The surface this binder covers is a stretch of beta sheet, with an exposed strand edge and a neighbouring loop rich in aromatic side chains. It belongs to the sensory rhodopsin transducer of Flavonifractor plautii.

Target sequence: MGYKYKWYIPDAYLHSRGTGYFTSHEGCAFINETDRDAHVRFTFYFQDREPMTGYTSVVPARRTKHARFDLMENDKGEPVPMNVGYAVVVESDMDMPVQFSHCDTSQPELTFTTTMVPHITLDRED

Starting minibinder, 63 residues: GKVLRKKLVAPNGQTLTAIAHFNDYYSPEEQERYTRILILDYAKEAKIVEVYIIDEDGKETKL

The two are predicted to dock like this:
Amino acid sequence: MGYKYKWYIPDAYLHSRGTGYFTSHEGCAFINETDRDAHVRFTFYFQDREPMTGYTSVVPARRTKHARFDLMENDKGEPVPMNVGYAVVVESDMDMPVQFSHCDTSQPELTFTTTMVPHITLDRED
Amino acid sequence: GKVLRKKLVAPNGQTLTAIAHFNDYYSPEEQERYTRILILDYAKEAKIVEVYIIDEDGKETKL
């Protein structure tokens, strides 16, 4: 499986859930307009500990997928840590629109921001 | 750059303001659509009741 497409999210943070209808979360959304499944992997980097690896998602052909970091576990059953800063490297065998979202409802001042992640490919194999 | 601002209202009346930052790779229409899909999947029972584009000068245009 060739992961030739990369996106970098250099500053991210998963806040505690909060108590209202809207709960804290973080994640990436994808849209797959092709007739093949897309395979995605995530690596989480920290300032003071080893990276966490083994997080994956599949975006089925002709579908959208929301990979929520607050709901993910890696291949060892480890969740993405809360209340610590991290960066995320997203890789896929398919070039897709990617949206990163960050929602903090852990405090009375609710925030929800999204951005389309820049289409950066540093290690293309063509 | 420009931003999209959306106001959501939950069934219990709670509101949330969502901010989406434009990038130059995608059209405004694509960015609005992708953000809408994400938000409604996250908050399936909530309603988007206001949508604005805010330009670099802070001028708001309702969609």

The starting design paired its second strand with the target's backbone at F112 and T114, laid its helix across the sheet, and gathered several side chains around the target's Y21 and F22. All structures and outcomes here were computed, and none was checked by experiment. Each round made substitutions in the current lead, the best binder design up to that point.

## Round 1: N23->E, Y34->R, K44->Y

The binder's loop residue N23 hydrogen-bonded to the backbone of target M116. On the helix, Y34 rested against the target's I31, P97 and M116, while K44 grazed its Y21.

With these substitutions, the predicted interaction was disfavoured. No reliable pose emerged. Arginine may have suited that greasy patch poorly, but its effect could not be separated from the others.

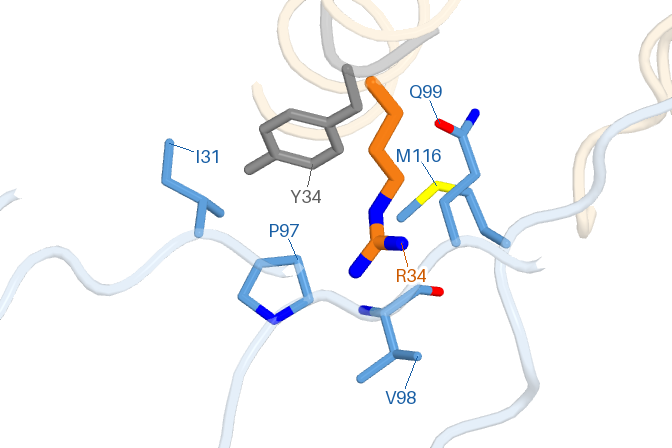
Y34->R overlaid on the earlier pose near I31, P97 and M116, with the old side chain gray, the new one orange and target residues blue. The close-ups each come from a single predicted structure, whose polar contacts are dashed; the description keeps to bonds found in a majority of the models.

## Round 2: I19->T

I19, on the binder's second strand, made backbone hydrogen bonds with target F112 and T114.

Compared with the current lead, I19->T produced about equivalent predicted binding, and it was not kept. Threonine preserved the pairing, probably because backbone atoms did the work and both residues suit strands.

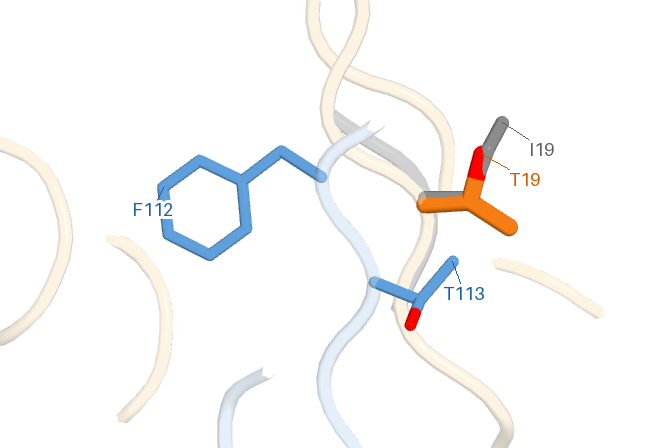
I19->T beside target F112 and T113.

## Round 3: I39->A

The binder's helix residue I39 leaned on target F112.

Under I39->A, predicted affinity moved downward. The model could not place the variant confidently, leaving the cause uncertain. Alanine may have been too small to support the packing around it.

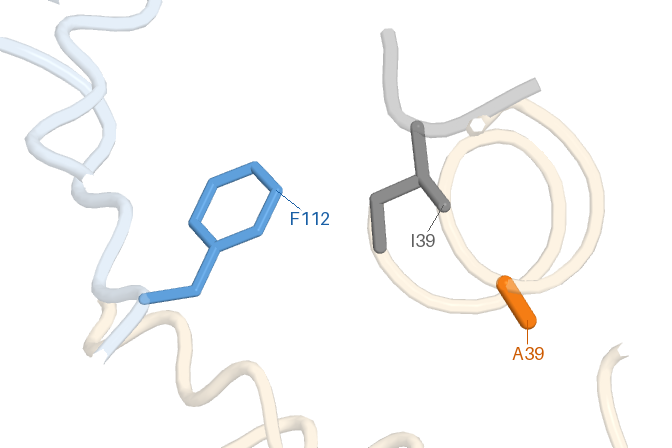
I39->A overlaid on the earlier pose near target F112.

## Round 4: L16->M, Y34->W

L16, on the second strand, touched the target's F22, L110 and F112. Y34 covered the target's I31, P97 and M116.

In a word, the prediction was better, and this became the current lead. M16 kept leucine's partners and also reached target C103, while W34 covered the same patch as tyrosine. A longer chain and a broader ring plausibly filled these hydrophobic sites more fully, though either could have driven the gain.

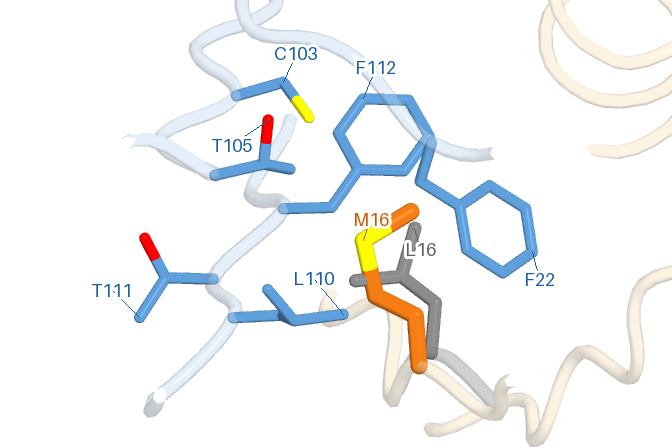
L16->M among target F22, C103, L110 and F112.

## Round 5: Q14->E

Q14, on the second strand, hydrogen-bonded to the backbone of the target's Y21 and F22 and lay against its F22 and L110.

The variant looked like a better binder in the model and took over as the lead. E14 kept the bond to target Y21 and added packing against G20 and Y21, while the binder's L38 gained target S101 and F112. A snugger fit against the loop may have helped.

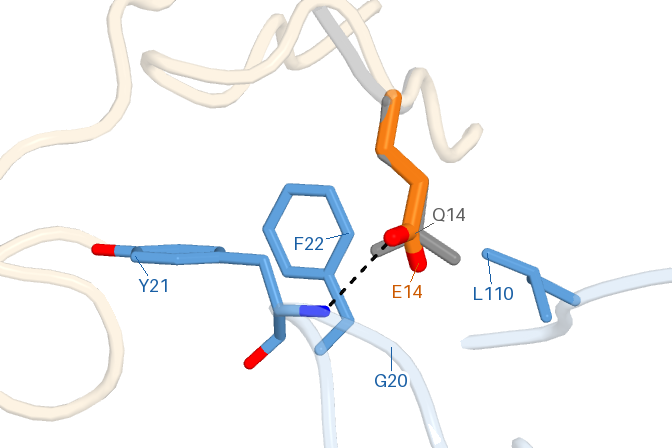
Q14->E beside target G20, Y21, F22 and L110.

## Round 6: L8->A

L8, on the binder's first strand, sat against target F22.

With L8->A applied, predicted binding went down. Alanine scarcely reached the ring, and the binder's E14 lost target G20 and L110. New contacts elsewhere did not compensate, suggesting that F22 needed a sizeable hydrophobic neighbour here.

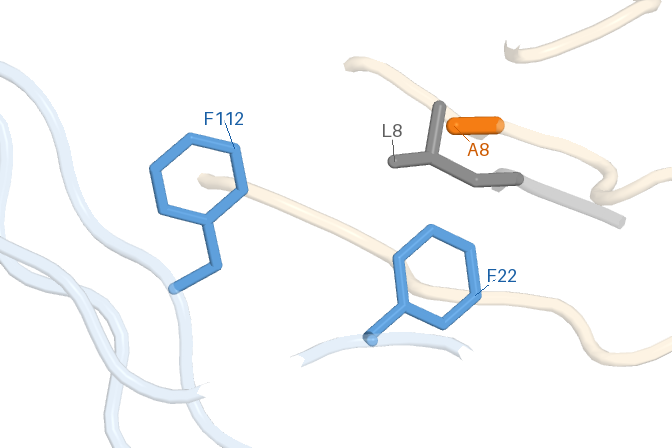
L8->A near target F22 and F112.

## Round 7: A10->P, I39->L

A10, on the first strand, nestled against the target's Y21 and F22, and I39 touched its F112.

Under this variant, the modelled interaction was strongly disfavoured. There was no trustworthy pose to inspect. Proline lacks a backbone NH and may have disrupted the strand, although leucine's different branching could also have mattered.

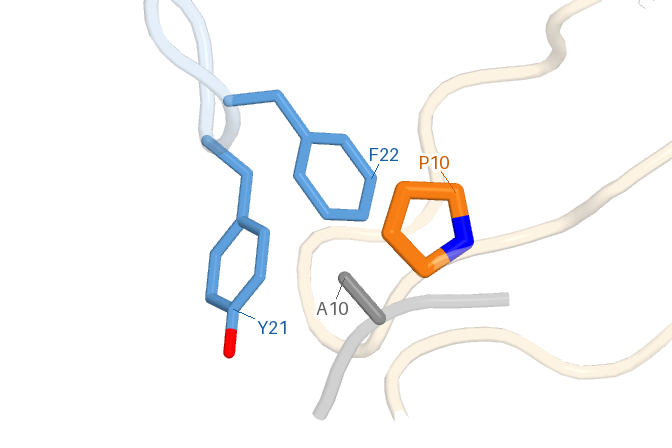
A10->P beside target Y21 and F22.

## Round 8: E14->M

The binder's E14 contacted the target from G20 to F22 and at L110, with a hydrogen bond to the Y21 backbone.

Compared with the current lead, E14->M produced looser predicted binding. Methionine kept only F22 and L110, and the binder's E45 also lost a hydrogen bond to target Y21. Hydrophobic packing alone apparently could not replace those polar links in this design.

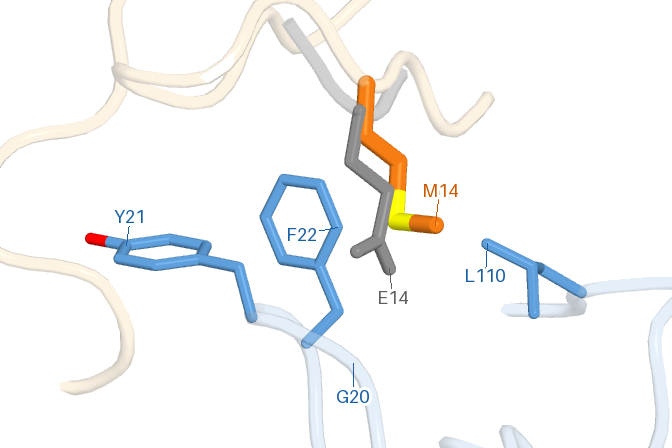
E14->M near target G20, Y21, F22 and L110.

## Round 9: Y26->P, L38->F

The binder's loop residue Y26 lay on target P97 and M116. L38, on the helix, fitted among the target's A29, H66, Q99, S101 and F112.

Predicted affinity moved sharply downward. P26 made no lasting contact, F38 retained only F112, and the binder's T35 lost its hydrogen bond to target Q99. The rigid ring may have fitted leucine's space badly, but removing the tyrosine could have been just as costly.

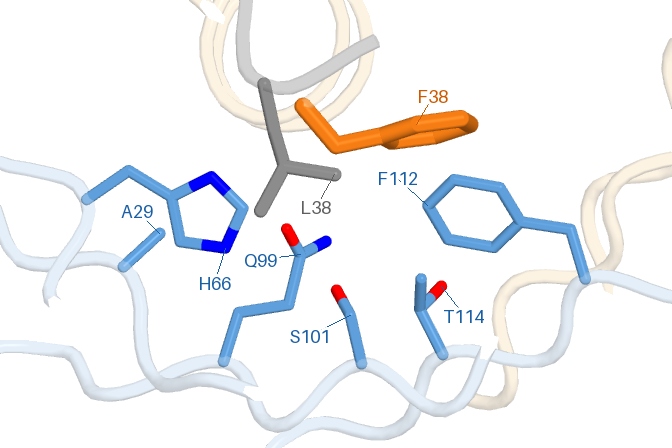
L38->F among target A29, H66, Q99, S101 and F112.

## Round 10: E14->R, L38->Y, A43->S

E14 gripped the target's Y21 loop, and L38 sat against its sheet. A43, on the binder's helix, touched the target's Y21 and F22.

The prediction, summed up, was far worse. No convincing pose was found. This was another setback involving an aromatic at binder position 38, which hinted at crowding, although neither round tested that change alone.

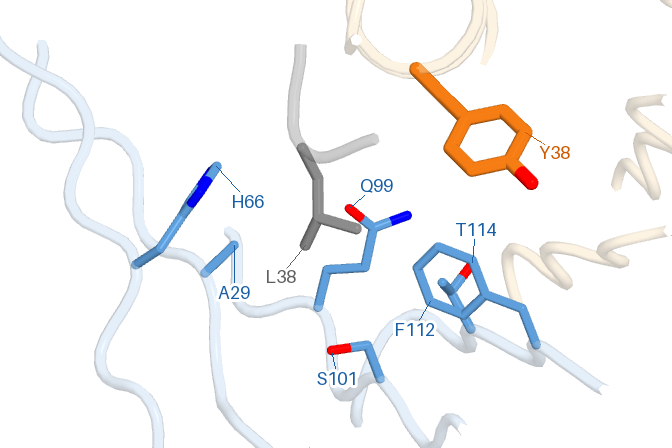
L38->Y overlaid on the earlier pose near target A29, H66, Q99 and F112.

## Round 11: L8->S, E14->K, I37->D

L8 and E14 both pressed on target F22, with E14 also bonded to the adjacent Y21. The binder's helix residue I37 brushed target T64 and H66.

This variant looked like a much worse binder in the model. S8 and D37 had no stable partners, K14 only skimmed F22, and the binder's L38 and I39 lost target F112. Shrinking position 8 had already hurt, making serine a plausible contributor.

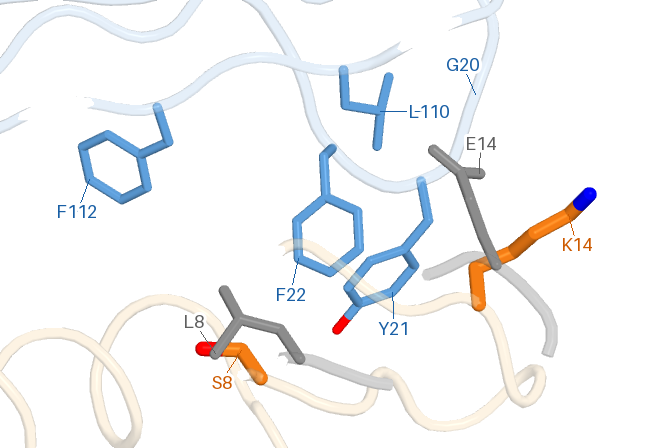
E14->K and L8->S near target Y21, F22, L110 and F112.

## Round 12: E45->W

E45, on the binder's helix, hydrogen-bonded to target Y21 through both side chain and backbone.

When E45->W was applied, predicted binding went down steeply. The complex had no dependable pose. Tryptophan removed the carboxylate and added considerable bulk, either of which might have unsettled the contact with the loop.

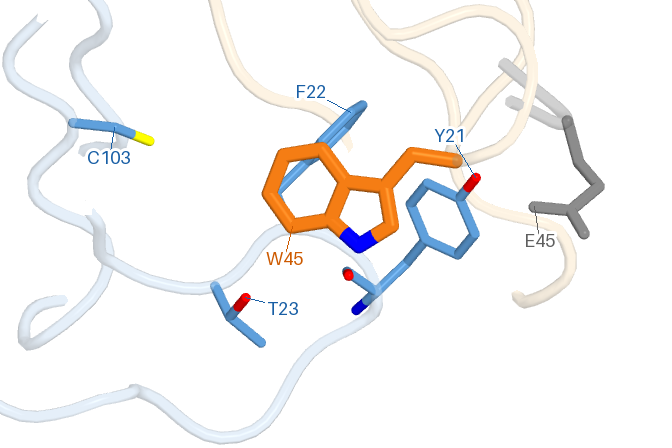
E45->W overlaid on the earlier pose near target Y21, F22 and T23.

## Round 13: P11->Y, A18->I, N23->H

The binder's loop residues P11 and N23 touched target Y21 and M116 respectively. A18, on the second strand, faced target F112.

With these substitutions, the predicted interaction was heavily disfavoured. The binder's placement became uncertain. Every new side chain was larger, so crowding was possible, but no single culprit could be identified.

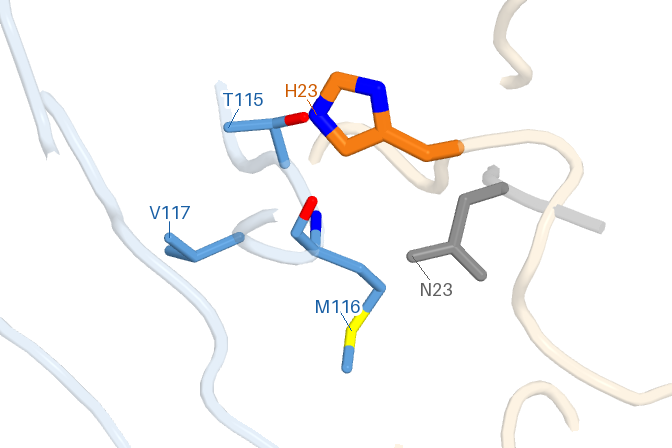
N23->H overlaid on the earlier pose near target T115, M116 and V117.

## Round 14: M16->A

The binder's M16 reached target F22, C103, L110 and F112.

Relative to the current lead, M16->A gave looser predicted binding. Alanine lost C103 and F112, and the binder's L38 slipped away from target S101 and F112. The site probably needed a longer hydrophobic chain, though this did not show that methionine outperformed leucine.

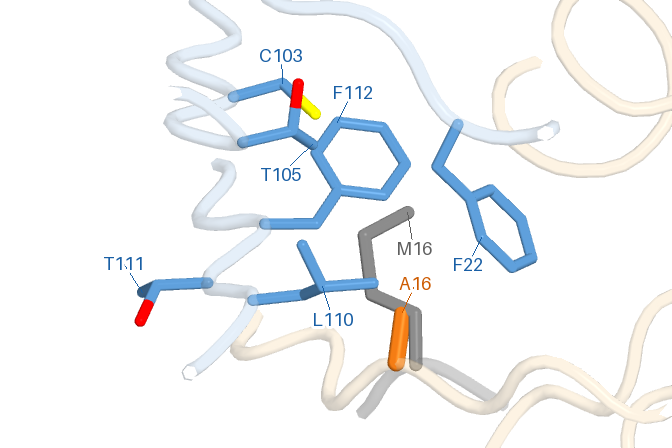
M16->A among target F22, C103, L110 and F112.

## Round 15: E14->K, I19->T, H21->Y

E14 was bonded to the target's Y21 loop. Further along the second strand, I19 paired with the backbone of target F112 and T114, and H21 with that of T114.

Under these substitutions, predicted affinity moved upward, and all were carried forward. K14 touched only target L110. The strand pairing survived, the binder's new Y21 packed against target T113, and L8 gained target F112.

Since I19->T alone had been neutral and lysine gave up contacts, the tyrosine was an appealing explanation, but it was never tested separately. Evidently the loop bond from position 14 was dispensable in this combination.

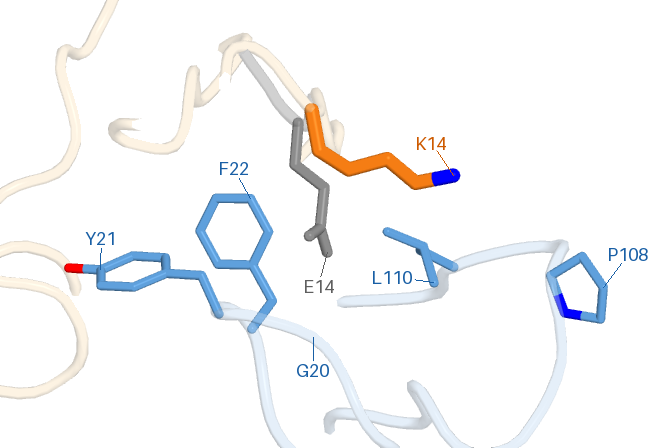
E14->K near target G20, Y21, F22 and L110.

## Round 16: I39->T

The binder's I39 still rested on target F112.

The one-word prediction was better, and the variant became the current lead. T39 itself had no persistent target contact. Elsewhere, the binder's Y21 and N23 gained hydrogen bonds to target T115 and M116, and Y25 met target P118, while a few packing contacts disappeared.

Threonine keeps the beta branching that alanine lacked, so it may have supported the binder while letting it settle differently. Its own contacts did not explain the gain.

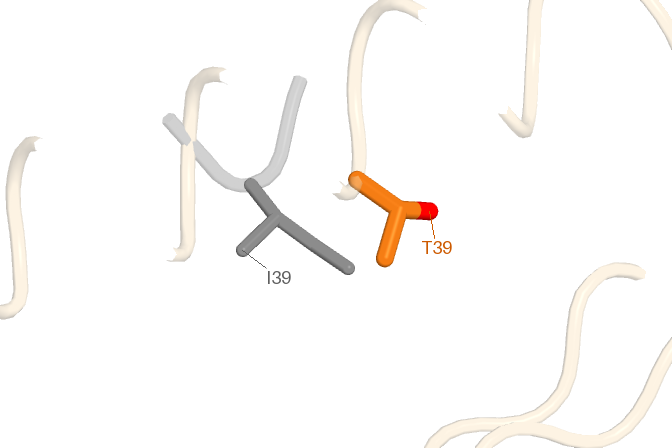
I39->T with the old binder overlaid on the new pose and no target residue close enough to draw.

## Round 17: K14->E, Y42->F

The binder's K14 now only brushed target F22, and its helix residue Y42 lay against target H25 and F112.

The variant looked like a worse binder in the model and was dropped. E14 regained its bond to the target's Y21 backbone, and F42 added target F22, but the binder's D41 lost a hydrogen bond to target T64 and I48 lost F22. Those losses may have outweighed the gains, though the contacts did not settle which substitution was responsible.

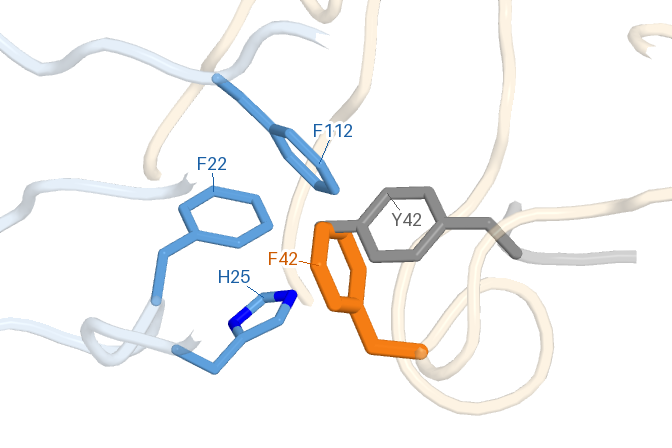
Y42->F near target F22, H25 and F112, with the old binder overlaid on the new pose.

## What the target wants

The best design came from round 16, with a confidently modelled interface and far better predicted binding than the start. It carried Q14->K, L16->M, I19->T, H21->Y, Y34->W and I39->T.

Final sequence: GKVLRKKLVAPNGKTMTATAYFNDYYSPEEQERWTRILTLDYAKEAKIVEVYIIDEDGKETKL

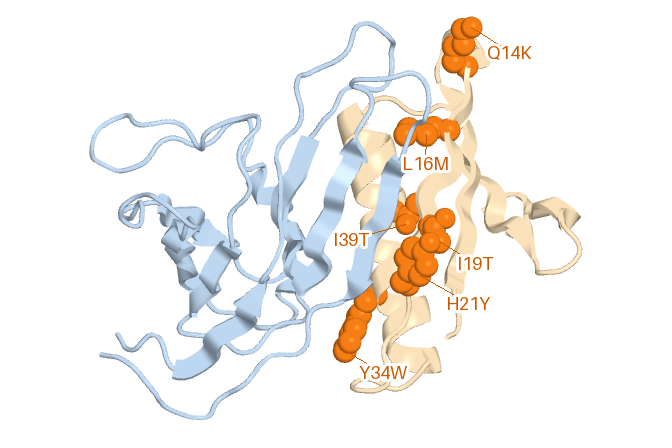
The final complex, with the target pale blue, the binder pale orange and side chains that differ from the start as orange spheres.

The predictions favour hydrophobic cover for the target's F22 and F112, supplied by the binder's L8, M16 and Y42, with small A10 and A18 alongside. They also favour designs that pair binder positions 19 and 21 with the target's strand edge, with tyrosine at 21 lying on target T113.

On the binder's helix, the preferred arrangement has a large aromatic at 34 over target I31, P97 and M116, leucine at 38 and threonine at 39. Polar partners complete it, with binder D41 bonding to target T64 and H66, and binder R33 forming a salt bridge with target E33. Binder position 14 depends on its context, with glutamate and lysine each appearing in a lead.

The predictions argue against alanine at binder positions 8, 16 or 39, methionine at 14 and tryptophan at 45. Prolines at 10 or 26 and aromatics at 38 also deserve caution, though they were only tried alongside other substitutions.